# Shaping a minibinder for a glyoxalase-related protein

The target is a glyoxalase-related domain-containing protein from Alphaproteobacteria. Its binding site combines strands, including Arg117 to Val121, with loops bearing Leu73, Phe111 and Arg115.

Target sequence: MQTNSALPSVAQLKAEARLLRKHSAAKGQPIPHSTALERIAHYYGFRDWNTLHARASNAPELQVGMRVEGRYLGQPFTGYVHGLAACGSNGHRRITLQFDTPVDVVQFDSFSSWRHRVSAVINADDRSPQKTSNGLPHLTVSPQA

Starting binder, a 75-residue helical design: NEEIEEIKEFLRKVKEHIPIEKNLGKLKKAMEIAQFELRELKDLVKDNEEARKEYEEAKKLYDEVSRELIRRINQ

Structure prediction before any mutation:
């Protein structure tokens, strides 16, 4: 599904807010992050940031109980968010996923290694921040279409 | 608890395959998977003494299997 043609992505909107903060701080008039987000929302004609954020995304923010899909250690999955908590100060979250069908994380012909529920850290783009030796995130998650 | 047990089971299977698996890359990848999963669970278990004990058991098993793989690589 194509994203909206009238609005930047959530990632781009957040980047615009960071730029606004940087510009304001350079003028000696620093503003809180939340103020910058609200100003971005008003610029695009929305009542508040939560309204702009919801409209700008075809994929709403992950929430506990939400149906999701993605890849874990290269294997496709479907399931739901069992847990979600802020992790550190960098916008990362720790997510716990319950899989609908167990995921086999190995490619050996001689045995399988199934996972029913996994926990991992994800960044603001809903992906593991570190990548495997193959250059792929260990985990990617998105709302189920 | 079940997450740790699945990792322990995985490590036991990897250990059994060390002497017979011809592709060392597969074994090394399996150890990378186990290391990643244990790292991700470390902070989750810190507030539960039973889970922390199970984590430490899994970590000891990981170290044992890792040493065994290194010995095979050096043969």
């Amino acid at each position: 599904m194509q994203t909206n043609s009238a609005l930047p992505s959530v990632a781009q909107l957040k980047a615009e807010a960071r730029l606004l903060r940087k510009h304001s701080a350079a003028k000696g008039q620093p503003i809180p992050h939340s103020t910058a987000l609200e100003r971005i929302a008003h610029y695009y004609g929305f009542r508040d940031w939560n309204t702009l954020h919801a409209r700008a995304s075809n994929a709403p923010e992950l929430q506990v109980g939400m149906r999701v899909e993605g890849r874990y250690l290269g294997q496709p999955f479907t399931g739901y968010v069992h847990g979600l908590a802020a992790c550190g100060s960098n916008g990362h979250r720790r997510i716990t996923l319950q899989f609908d069908t167990p995921v086999d994380v190995v490619q050996f012909d001689s045995f399988s290694s199934w996972r029913h529920r996994v926990s991992a850290v994800i960044n603001a783009d809903d992906r593991s921040p570190q990548k495997t030796s193959n250059g792929l995130p260990h985990l990617t998650v998105s709302p189920q279409a | 608890n079940e997450e740790i047990e699945e990792i322990k089971e995985f490590l036991r299977k990897v250990k059994e395959h060390i002497p017979i698996e011809k592709n060392l890359g597969k074994l090394k990848k399996a150890m990378e998977i186990a290391q990643f999963e244990l790292r991700e669970l470390k902070d989750l278990v810190k507030d539960n003494e039973e889970a922390r004990k199970e984590y430490e058991e899994a970590k000891k098993l990981y170290d044992e299997v890792s040493r065994e793989l290194i010995r095979r690589i050096n043969q």

Every structure here is predicted, and every effect on binding is a computed judgment of that interface, never a measurement. Each mutant is compared with the best design so far, and its edits carry forward only if it ranks better. Residues named with numbers below 70 are the binder's; the others are the target's.

## Helix 2 and the Tyr72–Leu73 patch

Q: What do K13M in helix 1 and F36H in helix 2 do?

A: Predicted affinity falls sharply, and the binder cannot be placed reliably. Originally, Lys13 lies against target Phe111 and hydrogen-bonds to the Ser112 backbone, while Phe36 covers Tyr72, Leu73 and His138. Methionine cannot donate that bond, and histidine is more polar than phenylalanine; either could matter.

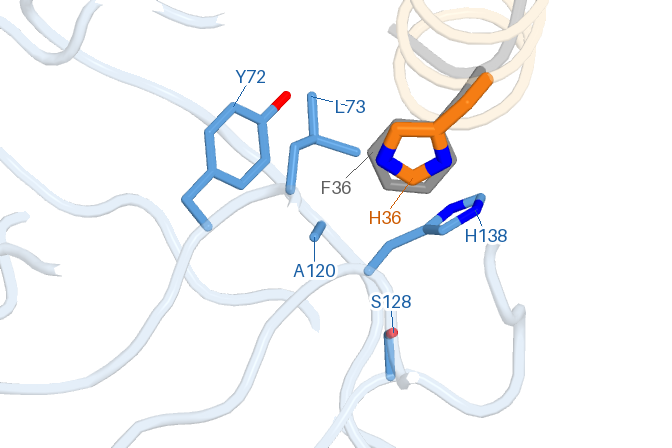
F36H near target Tyr72, Leu73 and His138, with the old side chain gray, the new one orange and target residues blue. Each close-up shows one of several predicted models, with close polar atoms joined by dashes; some don't hold up in repeat predictions, and the text doesn't count them.

Q: How does the helix 2 pair E32R and I33Y fare?

A: It ranks far worse, with no dependable pose. Glu32 has no steady target contact to lose, but Ile33 nestles against Leu73 and Val105, where tyrosine may be too bulky.

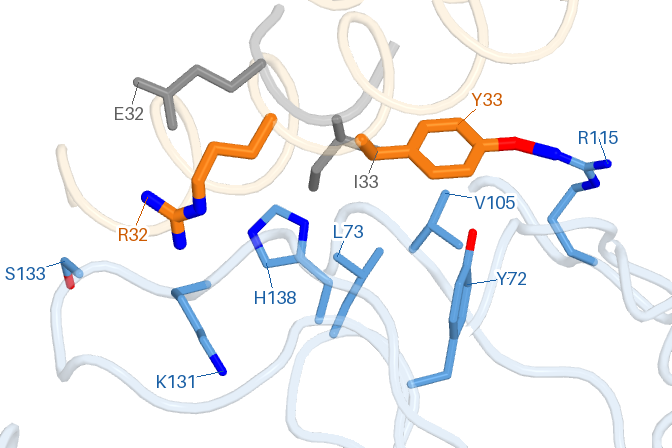
I33Y and E32R near target Leu73, Val105 and Ser133.

Q: What follows from K29G, I33V and E40D, all in helix 2?

A: The predicted effect is strongly negative. Position 29 stays clear of the target, and Val33 keeps isoleucine's partners. The shorter Asp40 trades Glu40's hydrogen bond to the Val121 backbone for one to His138. Glycine may also destabilize the helix.

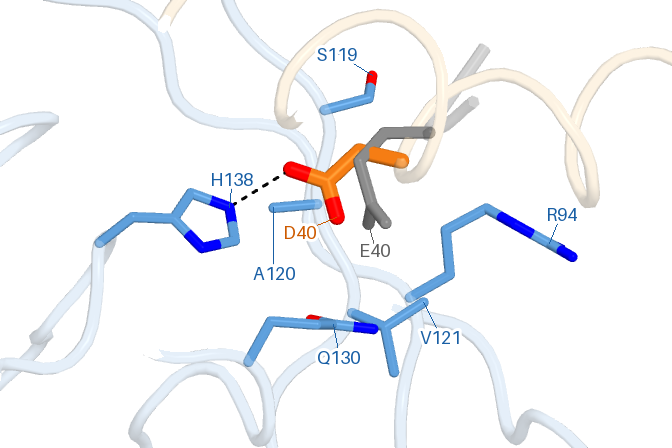
E40D near target Ala120, Val121 and His138.

Q: What about F10D and H17R in helix 1, with F36W in helix 2?

A: Predicted affinity rises, making this the best design so far. Asp10 gives up phenylalanine's packing on target Val106 and Phe111 for a hydrogen bond to Ser113 and a salt bridge with Arg115. Arg17 still touches Phe111 but lacks histidine's bond to Ser110. The larger Trp36 retains Tyr72, Leu73 and His138 and adds Ala120 and Gln130. Polar pairing and broader coverage are both plausible explanations, and all three edits carry forward.

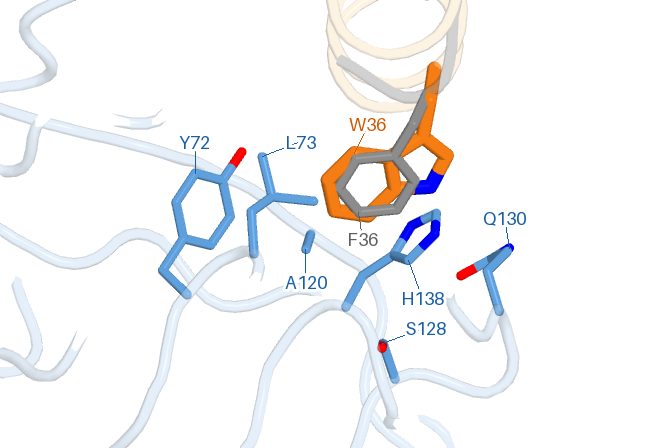
F36W among target Tyr72, Leu73, Ala120, Gln130 and His138.

## Around Arg115 and the neighboring strands

Q: How do E2K in helix 1 and E37Y in helix 2 compare?

A: Predicted affinity decreases steeply. Glu2 only grazes the target, and Lys2 makes no lasting contact. Tyr37 still touches Arg115 but loses Glu37's salt bridge there and its hydrogen bond to Tyr72. Both edits remove negative charge near target arginines, a likely cost.

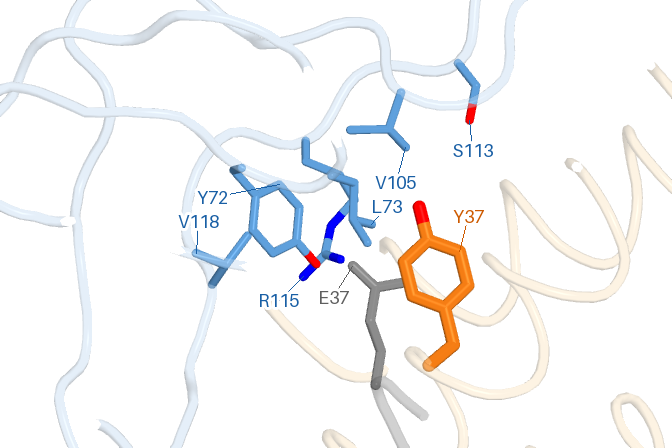
E37Y near target Tyr72 and Arg115.

Q: What happens with E3Y and R17F in helix 1?

A: The mutant ranks much worse. Glu3 hydrogen-bonds to the side chain and backbone of target Ser119, whereas Tyr3 bonds to Tyr72 instead. Phe17 loses touch with Phe111, and Trp36 comes away from Tyr72, Ala120 and Gln130, suggesting a wider disturbance.

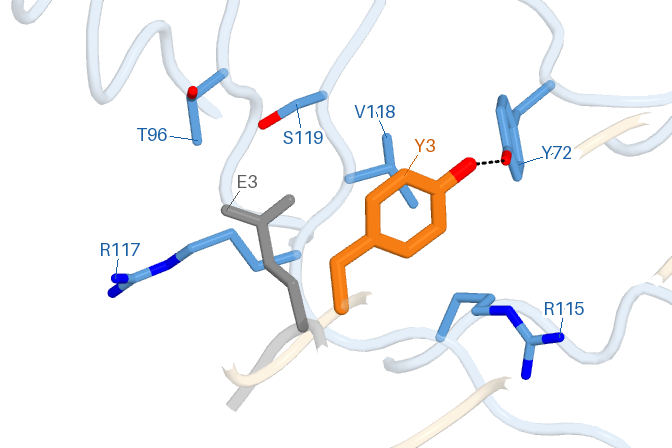
E3Y near target Tyr72, Arg117 and Ser119.

Q: What is the result of E6Q in helix 1 with E40Q in helix 2?

A: Predicted affinity falls. Gln6 keeps Glu6's hydrogen bond to the target His116 backbone and adds one to the Arg117 backbone, but loses the His116 side chain. Gln40 preserves the Ala120 and Val121 contacts. With shape so little changed, lost charge may be the problem.

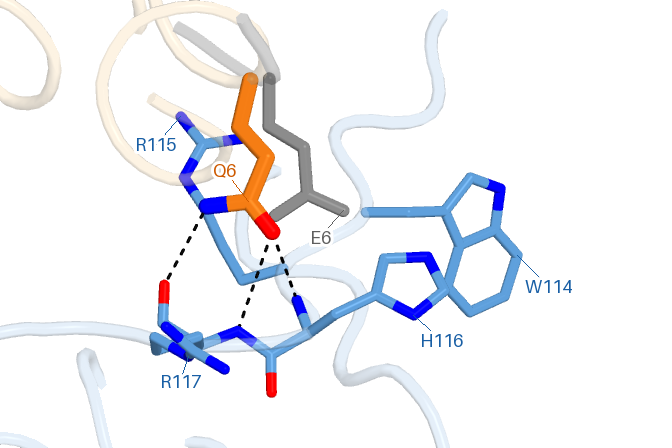
E6Q beside target Arg115, His116 and Arg117.

Q: How does K13Y in helix 1 fare with A30D and E37Q in helix 2?

A: The trio is computed to be highly unfavorable, leaving the pose uncertain. It removes the lysine that bonds to target Ser112, puts a charge near hydrophobic Val106, and neutralizes a partner of Arg115. Any of these could be responsible.

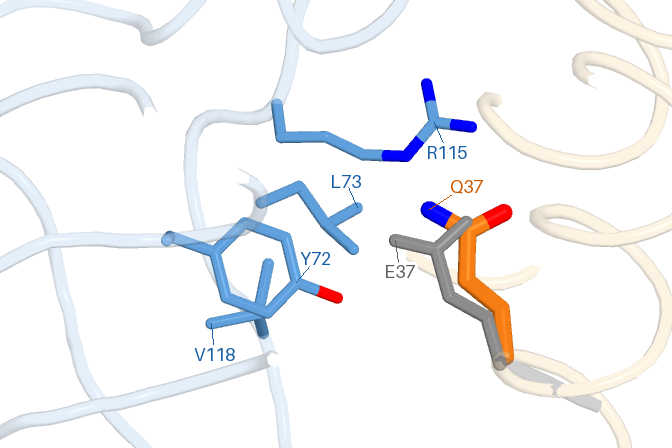
E37Q laid onto the earlier design's pose, near target Tyr72 and Arg115.

Q: What comes of D10I in helix 1 and E40F in helix 2?

A: Predicted affinity drops a long way. Ile10 touches target Val106 but cannot make aspartate's polar links to Ser113 and Arg115. Phe40 spreads over Tyr72, Leu73 and His138 while losing the bond to Val121. The added hydrophobic packing apparently does not compensate.

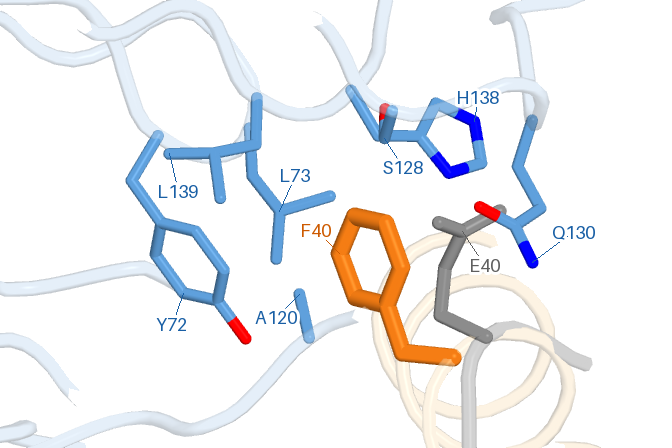
E40F near target Tyr72, Leu73 and His138, with the old binder laid onto the new pose.

Q: And A30W with D43F, both in helix 2?

A: These rank far worse, and no convincing complex emerges. Tryptophan may not fit where Ala30 skims target Val106, and phenylalanine cannot replace Asp43's salt bridge with Arg94.

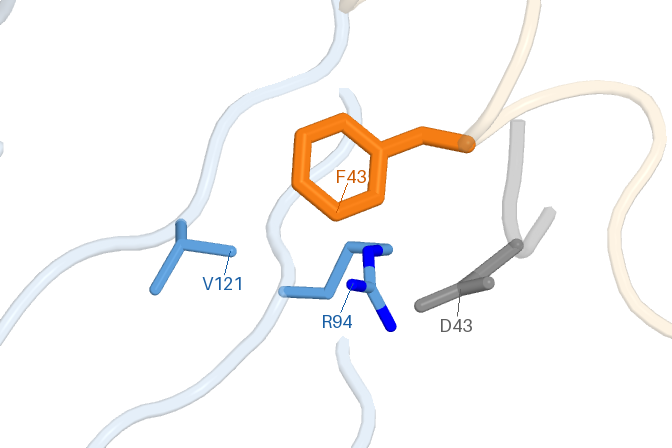
D43F laid onto the earlier design's pose, near target Arg94 and Val121.

Q: What do E2K and E6L in helix 1 do?

A: The predicted effect is large and negative. Lys2 again has no steady partner. Leu6 rests on target Arg115 but cannot hydrogen-bond to His116, and nearby Glu3 loses its bonds to Ser119. The start of the helix seems to need its polar attachments.

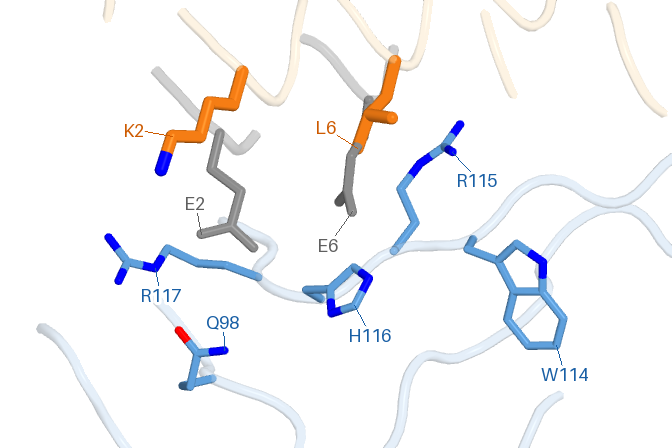
E6L and E2K near target Arg115, His116 and Arg117.

Q: What if E6L and D10N in helix 1 join E37R in helix 2?

A: Predicted affinity falls heavily, with no trustworthy pose. All the replaced acids touch target Arg115, and the incoming Arg37 may repel it.

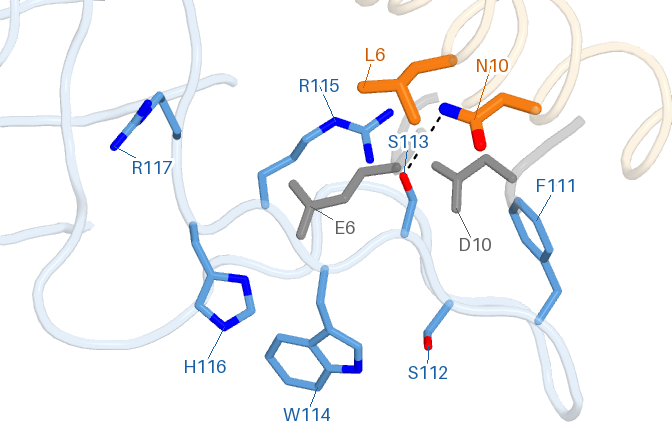
D10N and E6L near target Ser113, Arg115 and His116.

Q: Where do E2T in helix 1, plus W36L and E37D in helix 2, rank?

A: Far below the best design so far, and the binder's placement is unresolved. Position 2 has little contact to lose. Leucine offers less surface than Trp36, and aspartate, though still acidic, may be too short to link target Tyr72 and Arg115.

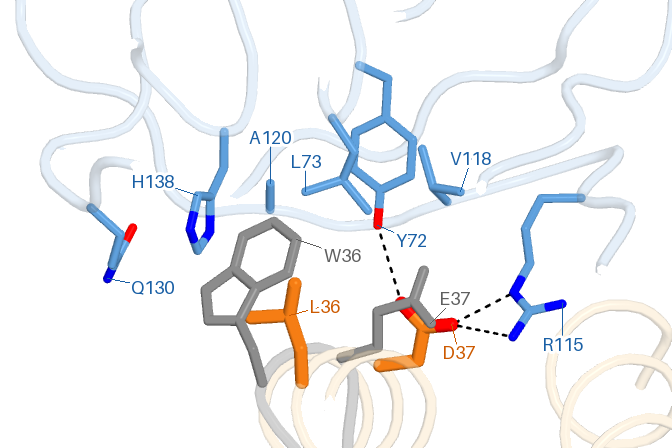
W36L and E37D near target Tyr72, Leu73, Arg115 and His138.

## The Phe111 loop

Q: What is the effect of K13W and R17A in helix 1?

A: Predicted affinity decreases. Trp13 still lies on target Phe111 but lacks lysine's bond to the Ser112 backbone, while Ala17 no longer reaches Phe111. Either loss could loosen the hold on this loop.

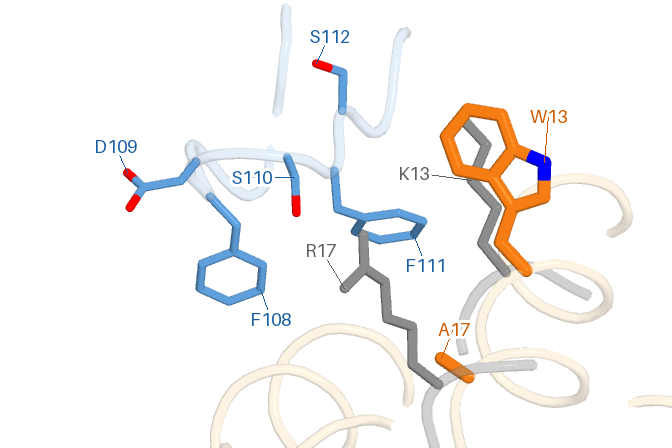
K13W and R17A near target Phe111 and Ser112.

Q: How about R17N in helix 1, with L27M and A30S in helix 2?

A: Predicted affinity is essentially unchanged, so the edits are not kept. Asn17 merely brushes target Phe111, position 27 stays off the interface, and Ser30 lightly touches Val106 and Phe111. Arginine's packing therefore looks dispensable, and position 30 seems to tolerate another small residue.

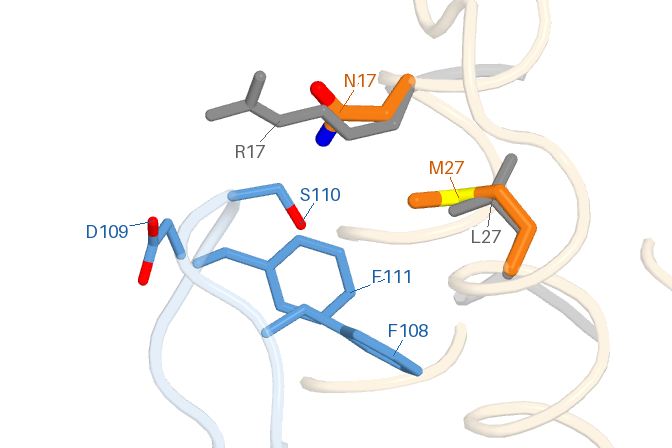
R17N and L27M near target Phe108 and Phe111.

## From Val121 back to Ser113

Q: What does E3Y in helix 1 do alongside E40H in helix 2?

A: The pair is computed to be unfavorable. Tyr3 again swaps hydrogen bonds to target Ser119 for one to Tyr72. His40 bonds to the Ser119 backbone and Gln130 instead of Val121. Trp36 leaves Tyr72, Leu73 and Ala120, which may outweigh the new bonds.

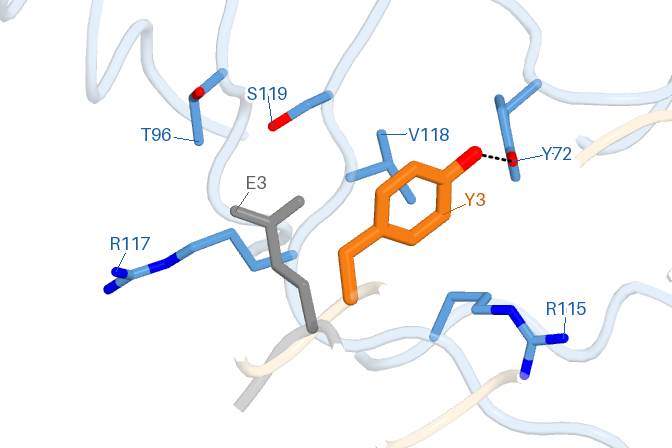
E3Y near target Tyr72, Val118 and Ser119.

Q: How do E2A in helix 1 and E40V in helix 2 perform?

A: The mutant ranks worse. Ala2 loses only glancing contacts. Val40 sits against target Ser119 and Ala120, but its side chain cannot bond to Val121, and Asp43's salt bridge with Arg94 disappears. This end of helix 2 probably becomes less secure.

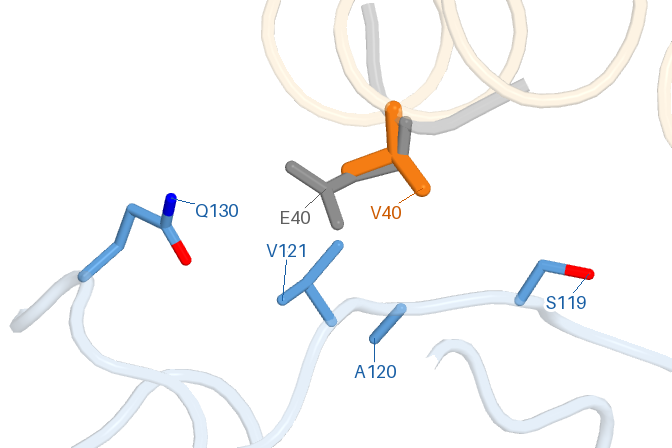
E40V near target Ser119, Ala120 and Val121.

Q: What happens with I7V in helix 1, and I33T and E40D in helix 2?

A: Predicted affinity falls greatly, without a credible pose. Ile7 hardly meets target Arg115. Threonine brings a hydroxyl to the position facing hydrophobic Leu73 and Val105, and aspartate may fall short of Val121. Their separate effects are unknown.

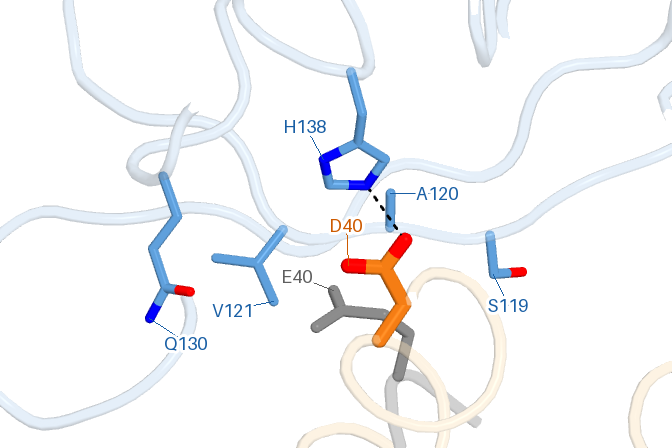
E40D near target Ala120, Val121 and His138.

Q: What about D10Q in helix 1 and E68L in helix 3?

A: Predicted affinity increases, and both edits are kept. Gln10 retains the hydrogen bond to target Ser113 and replaces the Arg115 salt bridge with a hydrogen bond, while Ala30 regains contact with Phe108. Glutamine's longer reach may suit this loop. Position 68 has no steady target contact before or after, but an indirect contribution from leucine remains possible.

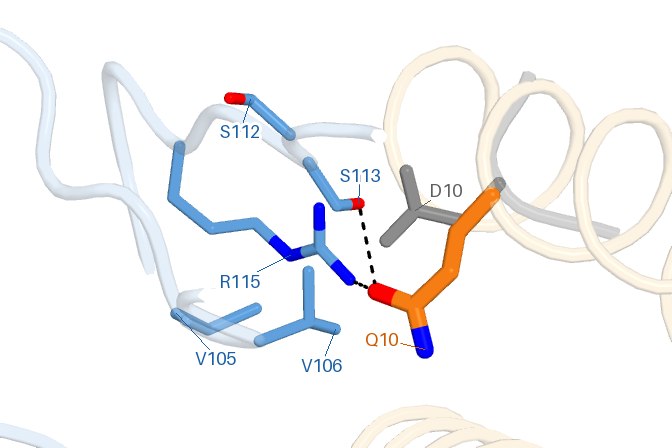
D10Q near target Ser113 and Arg115.

## What this target wants

That last mutant is the best overall. It carries F10Q, H17R, F36W and E68L relative to the start, ranks far better than it, and has a confidently predicted interface.

Final sequence: NEEIEEIKEQLRKVKERIPIEKNLGKLKKAMEIAQWELRELKDLVKDNEEARKEYEEAKKLYDEVSRLLIRRINQ

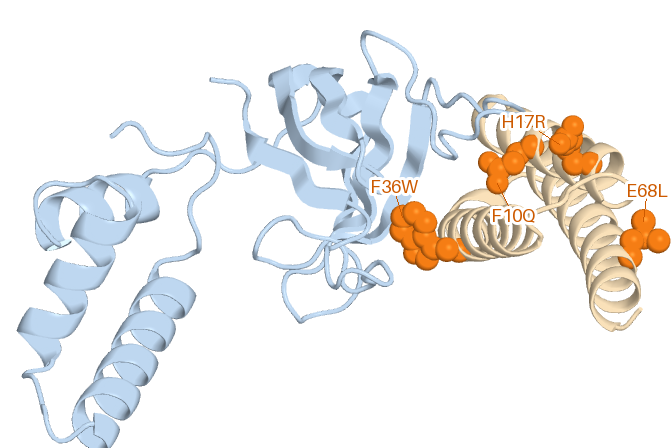
The final complex, with the target pale blue, the binder pale orange and side chains that differ from the start as orange spheres.

Every mutant combines edits, so preferences at single positions are inferences. On helix 1, the predictions favor polar side chains: Glu3 for target Ser119, Glu6 for His116, Gln10 for Ser113 and Arg115, and Lys13 for Phe111 and the Ser112 backbone. Position 17 appears more flexible.

On helix 2, they favor a small residue at 30, isoleucine at 33 against target Leu73 and Val105, and a broad aromatic at 36, preferably tryptophan, over Tyr72, Leu73 and His138. Beyond these come acids: Glu37 for Tyr72 and Arg115, Glu40 for the Val121 backbone, and Asp43 for Arg94.

The predictions argue against shortening or neutralizing Glu37 and Glu40, adding positive charge near the target's arginines, crowding positions 30 and 33, and trading the polar anchors for hydrophobic bulk.